The target was a SUKH-3 domain-containing protein from Nocardiopsis.

Target sequence: MSSDALGAMKSAGWYSGIFLKDAESWYGELCGMGYAENQLALEFLQELGGLVVGPVENEDAYFINYEPLNVDPFSADAMGVSFFEEMSVLVQEPCFPVGEWLSYSSVFLTVSGRMMAGGLGYVWLLGDSPEEGVQQAVMADRDLVCIHADNGLPPWP

Starting minibinder: MSKKEEFLKNFIEKLKEELEKLPERVKENKEGYYKDKTEEEIFIMLAERYLRALKRAIEYAKSD

Modelled complex:
Amino acid sequence: MSSDALGAMKSAGWYSGIFLKDAESWYGELCGMGYAENQLALEFLQELGGLVVGPVENEDAYFINYEPLNVDPFSADAMGVSFFEEMSVLVQEPCFPVGEWLSYSSVFLTVSGRMMAGGLGYVWLLGDSPEEGVQQAVMADRDLVCIHADNGLPPWP
Amino acid sequence: MSKKEEFLKNFIEKLKEELEKLPERVKENKEGYYKDKTEEEIFIMLAERYLRALKRAIEYAKSD
């Protein structure tokens, strides 16, 4: 993780060794709503749950990013379990909601740890791991990979 | 039509589709984590998300 992204995490309240006890309760509630168990999502929430990270002003940004990563799985869940079931079919593995990003998208982790953002007919790959995903969401430091766009809509971050 | 004008046209159509789903999403949230909120509160919460999306679309259209 870059020093600027790490700085943004610290500014949001993160520190090395952080463990957010409330995350287990949130995770349990979400599993009770129908989300498949996802150990990487639990660990992610224990580290960053409830934090609002970035964005970092980046002169070399690959796309416009005025929005922080809001690690609030319940704001993501507001799209409903049915939305994440559709995402799970589309990306071919179970998806667990973890936050909001990019104004219109819900951020989720797949069971293998891919971090993605979906909404308004788009699905974006933020990273192949939670760390890569946070780096991308905060720094916009590489092209945002479009996994899916409805009805031939042009990709748009 | 410029790429940005085409984007805004497509964005507006997609936003319309999402707004048509809004009553169903409000109903779903009455059965979820936000069940203690009124339907009006849930509607406002979801609508604010669409307002942020529209603001971002406008900023994209204005950029060079």

Every structure and every effect on binding described here was predicted by computation, not measured.

The first mutant, Phe7Asn, ranked level with the starting design, which remained the reference. In the binder's first helix, Phe7 had rested against the target's Trp156, whereas the smaller asparagine met Pro154. Nearby, the binder's Asn10 moved from target Leu153 to a hydrogen bond with the Gly152 backbone, so new contacts may have offset the lost ones.

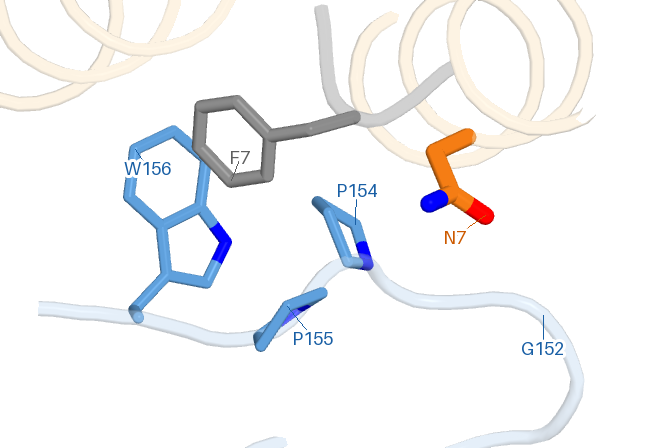
Phe7Asn, with the old side chain in gray, the new one in orange, and target residues Gly152, Pro154, Pro155 and Trp156 in blue. Throughout, dashed lines are the polar contacts of just the one model drawn; the text counts only contacts that most of the models share.

Gly32Val scored far below the reference. The glycine, in the loop between the binder's helices, had made no lasting contact with the target, and the mutant could not be placed reliably. Glycine allows backbone angles that branched valine resists, so the loop's shape may have depended on it.

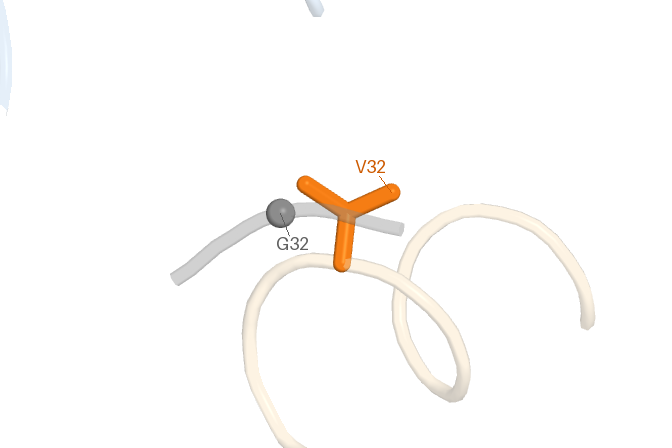
Gly32Val, with no target residue near enough to be drawn.

Arg25Val left the modelled interaction about as strong as before. The first-helix arginine had lain against target Met79 and hydrogen-bonded to its backbone, while valine only grazed Ala78 and Met79. The binder's Tyr34 and Leu46 gained contact with target Ala78, perhaps in compensation. Arginine was kept.

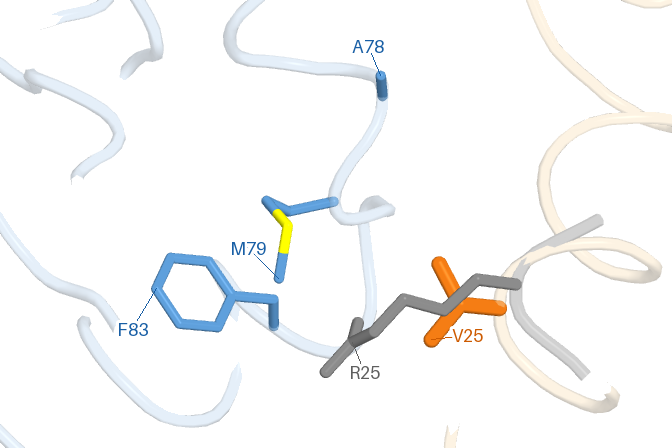
Arg25Val beside target Ala78, Met79 and Phe83.

Asn29Asp came out behind in the prediction. Late in the first helix, Asn29 had touched target Ala78 and hydrogen-bonded to its backbone; with aspartate, no dependable arrangement of the complex emerged. The side chains are similar in size, which suggested that losing the amide's hydrogen-bond donor, or adding a negative charge, was responsible.

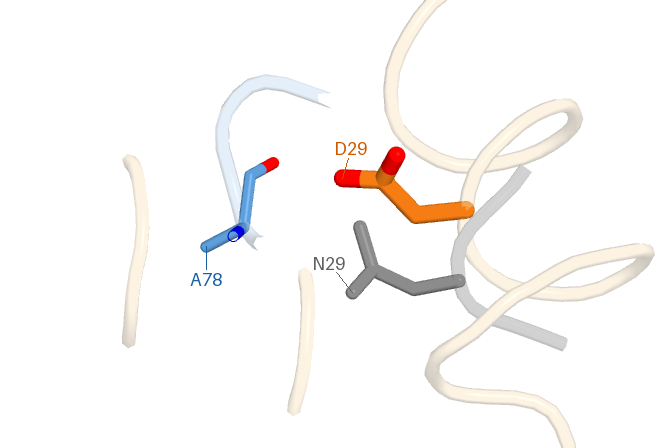
Asn29Asp beside target Ala78.

With Lys14Glu, the ranking hardly moved, and the reference stood. This first-helix position still touched target Leu120, but a salt bridge to Asp150 became a close approach of like charges. The binder's Glu28 meanwhile gained contacts with target Gly80 and Val81, so the bridge either mattered little or was compensated.

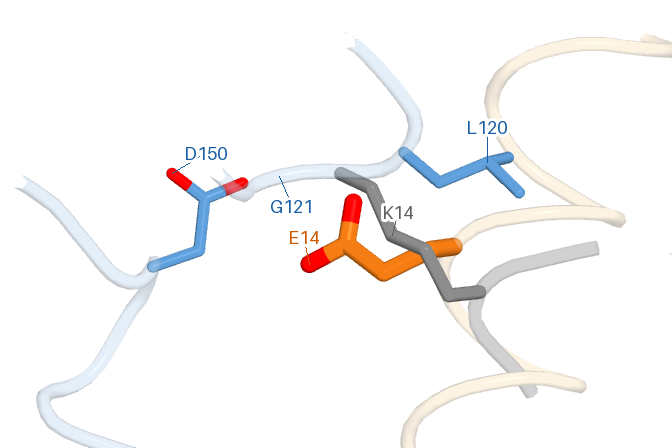
Lys14Glu with target Leu120, Gly121 and Asp150.

Tyr34Arg was predicted to bind more tightly and became the reference. The loop tyrosine had leaned on target Phe74 and hydrogen-bonded to the Ser75 backbone; arginine bonded to the backbone of Phe74 instead. At target Ala78, the binder's Leu46 gained packing while its Asn29 lost some. A long, flexible donor may have suited the exposed backbone in this setting.

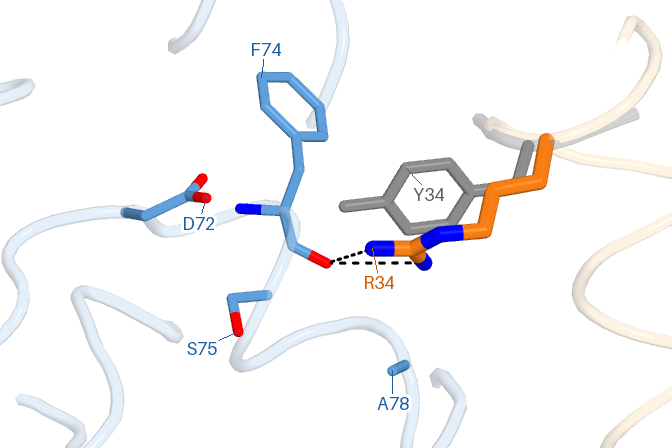
Tyr34Arg with target Asp72, Phe74, Ser75 and Ala78.

Ala53Ser scored on a par with the new reference and was not retained. In the second helix, serine preserved alanine's contact with target Tyr104 and added a hydrogen bond to its backbone. A hydroxyl must shed water to form such a bond, which may have cancelled the benefit.

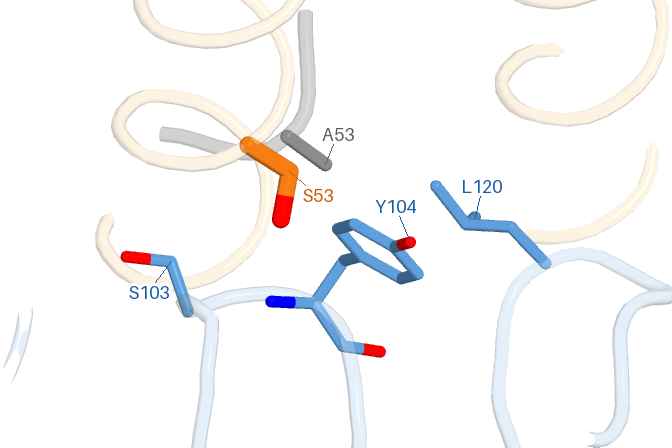
Ala53Ser among target Ser103, Tyr104 and Leu120.

Arg25Ser ranked about the same as the reference, so arginine stayed. The short serine gave up the packing and backbone hydrogen bond at target Met79 and found no steady partner. Together with the valine result, this suggested that Arg25 contributed less than its contacts implied.

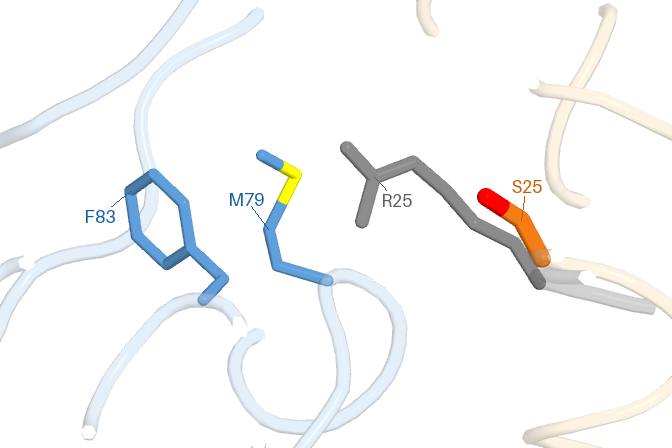
Arg25Ser with target Met79 and Phe83.

For Arg56Met, predicted binding was essentially unchanged, and the reference held. This second-helix position lost its hydrogen bond to the backbone of target Ile64, kept Leu102 and Trp156, and picked up Tyr104. Methionine resembles the hydrocarbon stem of arginine, so length and nonpolar surface may have mattered more than charge.

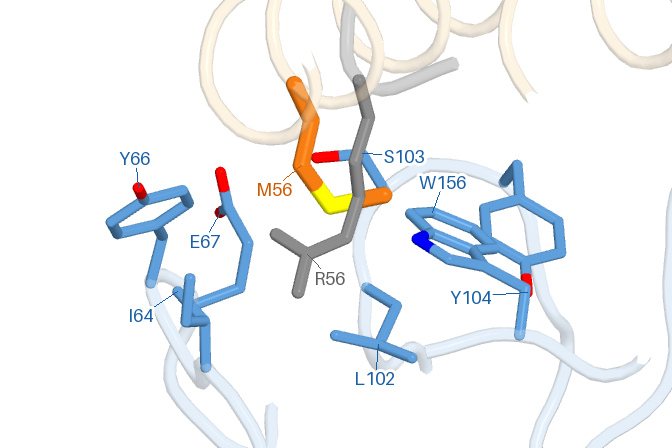
Arg56Met among target residues including Ile64, Leu102, Tyr104 and Trp156.

Tyr33His came out ahead in the prediction and was carried forward. Both rings reached from the loop to target Met33 and Phe74, but histidine turned a simple contact with target Glu29 into a hydrogen bond. Its compact ring probably placed a donor better for that carboxylate. The binder's Asn29 and Tyr50 also gained packing against target Ala78 and Leu120, respectively.

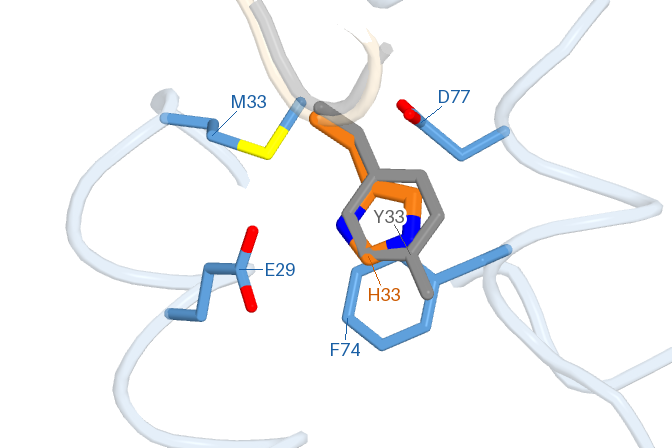
Tyr33His with target Glu29, Met33, Phe74 and Asp77.

With Phe7Gln/Asn10Leu/Lys14Glu/Glu18Asp, the modelled interaction got stronger, and all four first-helix mutations entered the reference. Phe7 had by then lost steady contact, whereas glutamine touched target Leu153 and Pro155 and hydrogen-bonded to the Pro154 backbone. Leu10 settled against target Asn151 and Leu153, which asparagine had only brushed.

The binder's Glu14 gave up the salt bridge and sat near the like charge of target Asp150, but gained contact with Tyr122 and a hydrogen bond to Asn151. Position 18 stayed on target Leu120. A closer fit along the helix was a plausible explanation, though no single mutation could be credited, and Lys14Glu alone had earlier been neutral.

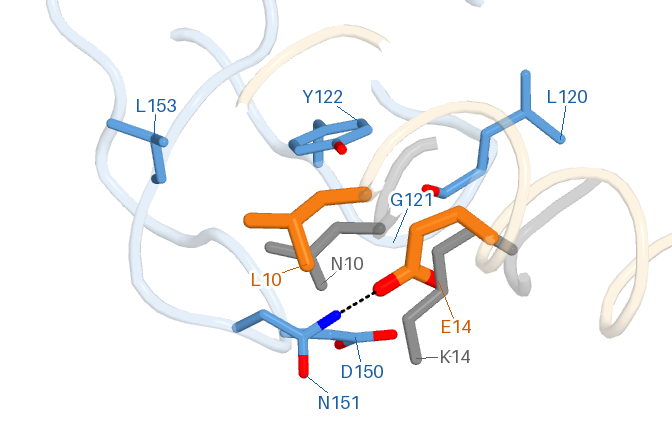
Lys14Glu and Asn10Leu with target residues including Leu120, Tyr122, Asp150, Asn151 and Leu153.

Glu28Tyr ranked higher and became the reference. The first-helix glutamate had hydrogen-bonded to the side chain and backbone of target Ser82. Tyrosine instead bonded to Asp77 and lay across Asp77, Gly80 and Val81, so pairing a broad ring with a hydroxyl donor probably suited this patch. Elsewhere, the binder's Leu15, Arg49 and Arg56 gained contacts with target Leu120, Tyr104 and Ser103, respectively.

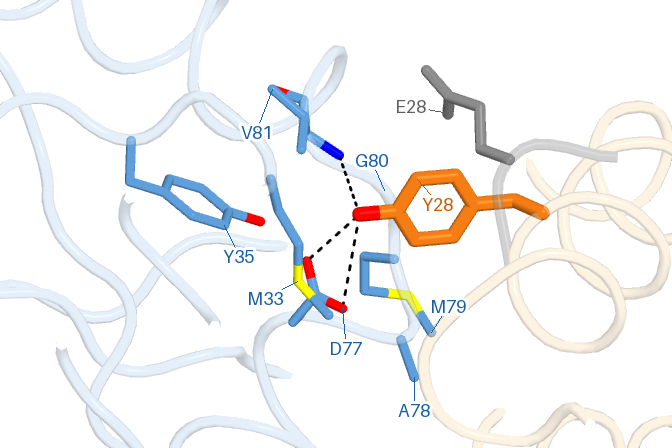
Glu28Tyr with target residues including Asp77, Gly80 and Val81.

The reversion Arg34Tyr scored level with the reference, which kept its arginine. Tyrosine recovered its packing on target Phe74 and its bond to the Ser75 backbone, replacing arginine's bond to the Phe74 backbone. Arginine's earlier advantage therefore seemed to depend on the surrounding sequence, which now included His33 next door.

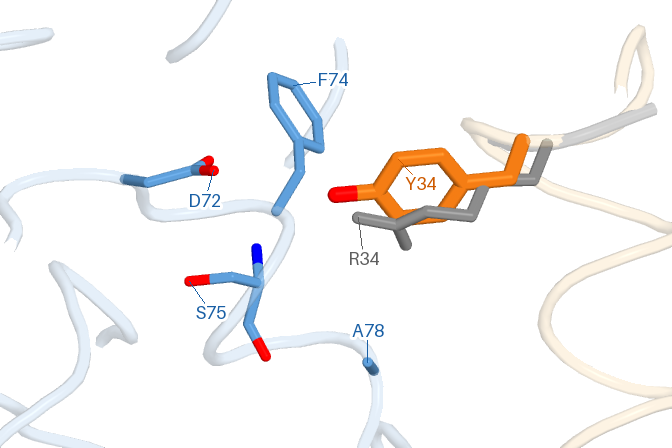
Arg34Tyr with target Asp72, Phe74, Ser75 and Ala78.

Leu8Met/Asp18Glu/Lys21Arg/Arg52Glu was predicted to bind much more weakly. In the second helix, Arg52 had formed a salt bridge with target Glu100 and a hydrogen bond to the Ser103 backbone; glutamate lost both and sat near the like charge of target Glu67. In the first helix, Met8 loosened the contact with target Trp156, while position 18 stayed on Leu120 and position 21 still only skimmed Glu86. Charge reversal beside an acidic surface was a likely cause, but it was not tested alone.

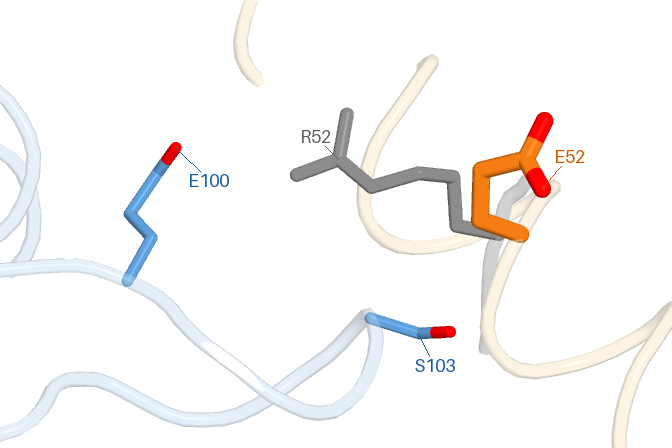
Arg52Glu with target Glu100 and Ser103.

Asp18Leu fell far behind in the prediction. Both side chains touched target Leu120, so the local contacts did not explain the result. Further along the helix, the binder's Phe11 lost target Tyr104 and Tyr122, and its Glu14 also lost Tyr122. Leucine may have shifted the seating of the helix, even though it looked like a natural partner for another leucine.

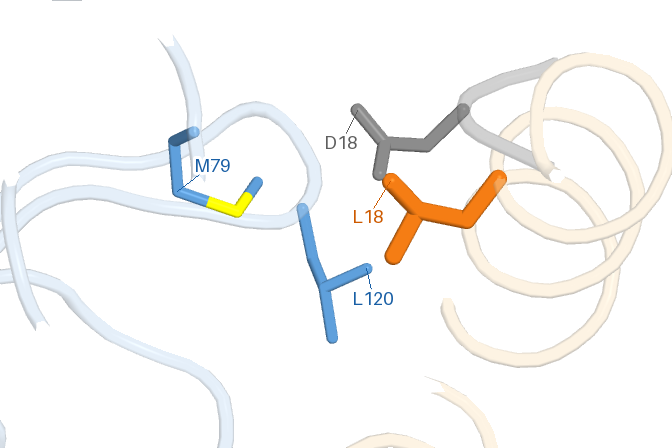
Asp18Leu with target Met79 and Leu120.

Gln7Phe/Tyr28Glu/His33Arg/Arg49Lys ranked far lower than the reference. Phe7 reached target Trp156 but lost the backbone bond to Pro154, and Glu28 left the target's Asp77 patch for Ser82. Arg33 formed a salt bridge with target Glu29 while losing Met33.

In the second helix, Lys49 kept the salt bridge to target Glu100 but lost arginine's packing on Met79 and Tyr104 and its hydrogen bond to Ser106, consistent with lysine lacking the broad, flat guanidinium group. The blame could not be divided, although Tyr28Glu undid a mutation that had helped on its own.

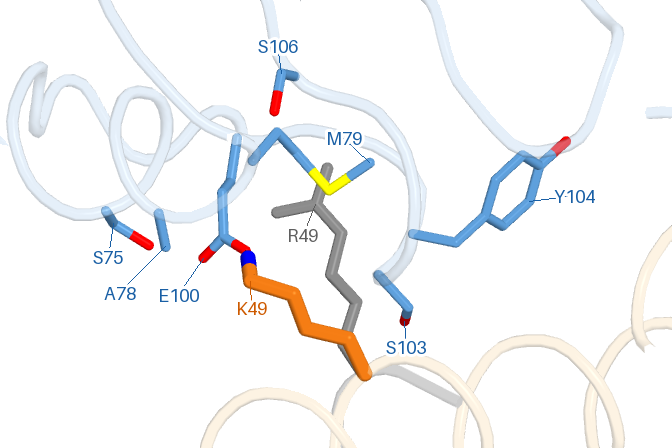
Arg49Lys with target residues including Met79, Glu100, Tyr104 and Ser106.

With Asn29Glu, the modelled interaction got much weaker. Glutamate still touched target Ala78 but no longer hydrogen-bonded to its backbone, and the binder's Leu8, Glu14 and Leu15 lost packing further along the helix. Like aspartate, glutamate normally cannot donate to a backbone carbonyl, so both results pointed to a preference for a neutral donor here.

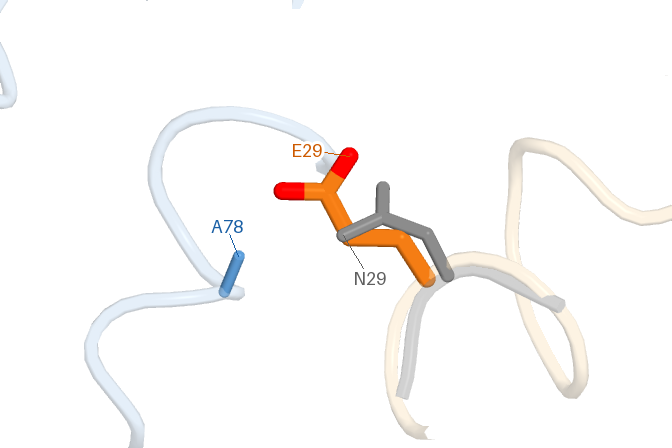
Asn29Glu beside target Ala78, with the old binder laid onto the new pose.

The best design overall was thus the reference established by Glu28Tyr. It carried Phe7Gln/Asn10Leu/Lys14Glu/Glu18Asp/Glu28Tyr/Tyr33His/Tyr34Arg and ranked far above the start, with an interface predicted with confidence.

Final sequence: MSKKEEQLKLFIEELKEDLEKLPERVKYNKEGHRKDKTEEEIFIMLAERYLRALKRAIEYAKSD

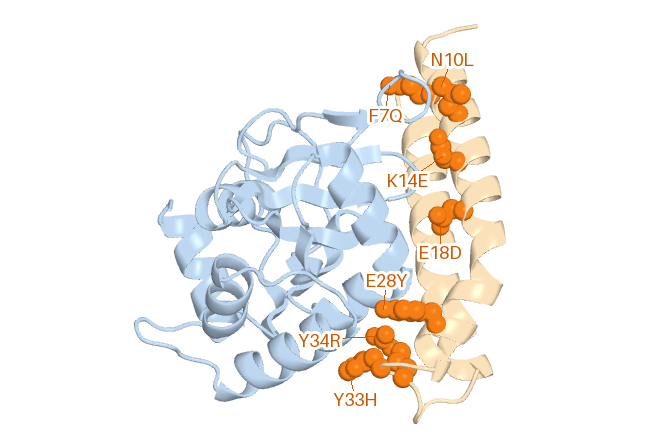
The whole final complex, with the target in pale blue, the binder in pale orange, and side chains that differ from the start as orange spheres.

Taken together, the predictions favored a binder that offered well-placed hydrogen-bond donors around the target's Phe74 to Val81 stretch. The clearest cases were tyrosine at binder position 28 for target Asp77, asparagine at 29 for the Ala78 backbone, and histidine at 33 for the neighboring target Glu29. They also favored glycine at 32, probably for loop shape. Arginines at 49 and 52 suited the target's acidic Glu100 region, though that evidence came only from combined mutations.

Along the first helix, the favored design laid Phe11 against target Tyr104, Leu120, Tyr122 and Trp156, with Gln7, Leu10, Glu14 and Asp18 supported as a set. The binder's Ala57 and Tyr60 also covered target Trp156 but, like Phe11, were never varied. Binder positions 25, 53 and 56 tolerated the substitutions tried, and arginine at 34 helped only in one context. The predictions argued against an acid at 29, valine at 32, leucine at 18 and, less certainly, a negative charge at 52 or lysine at 49.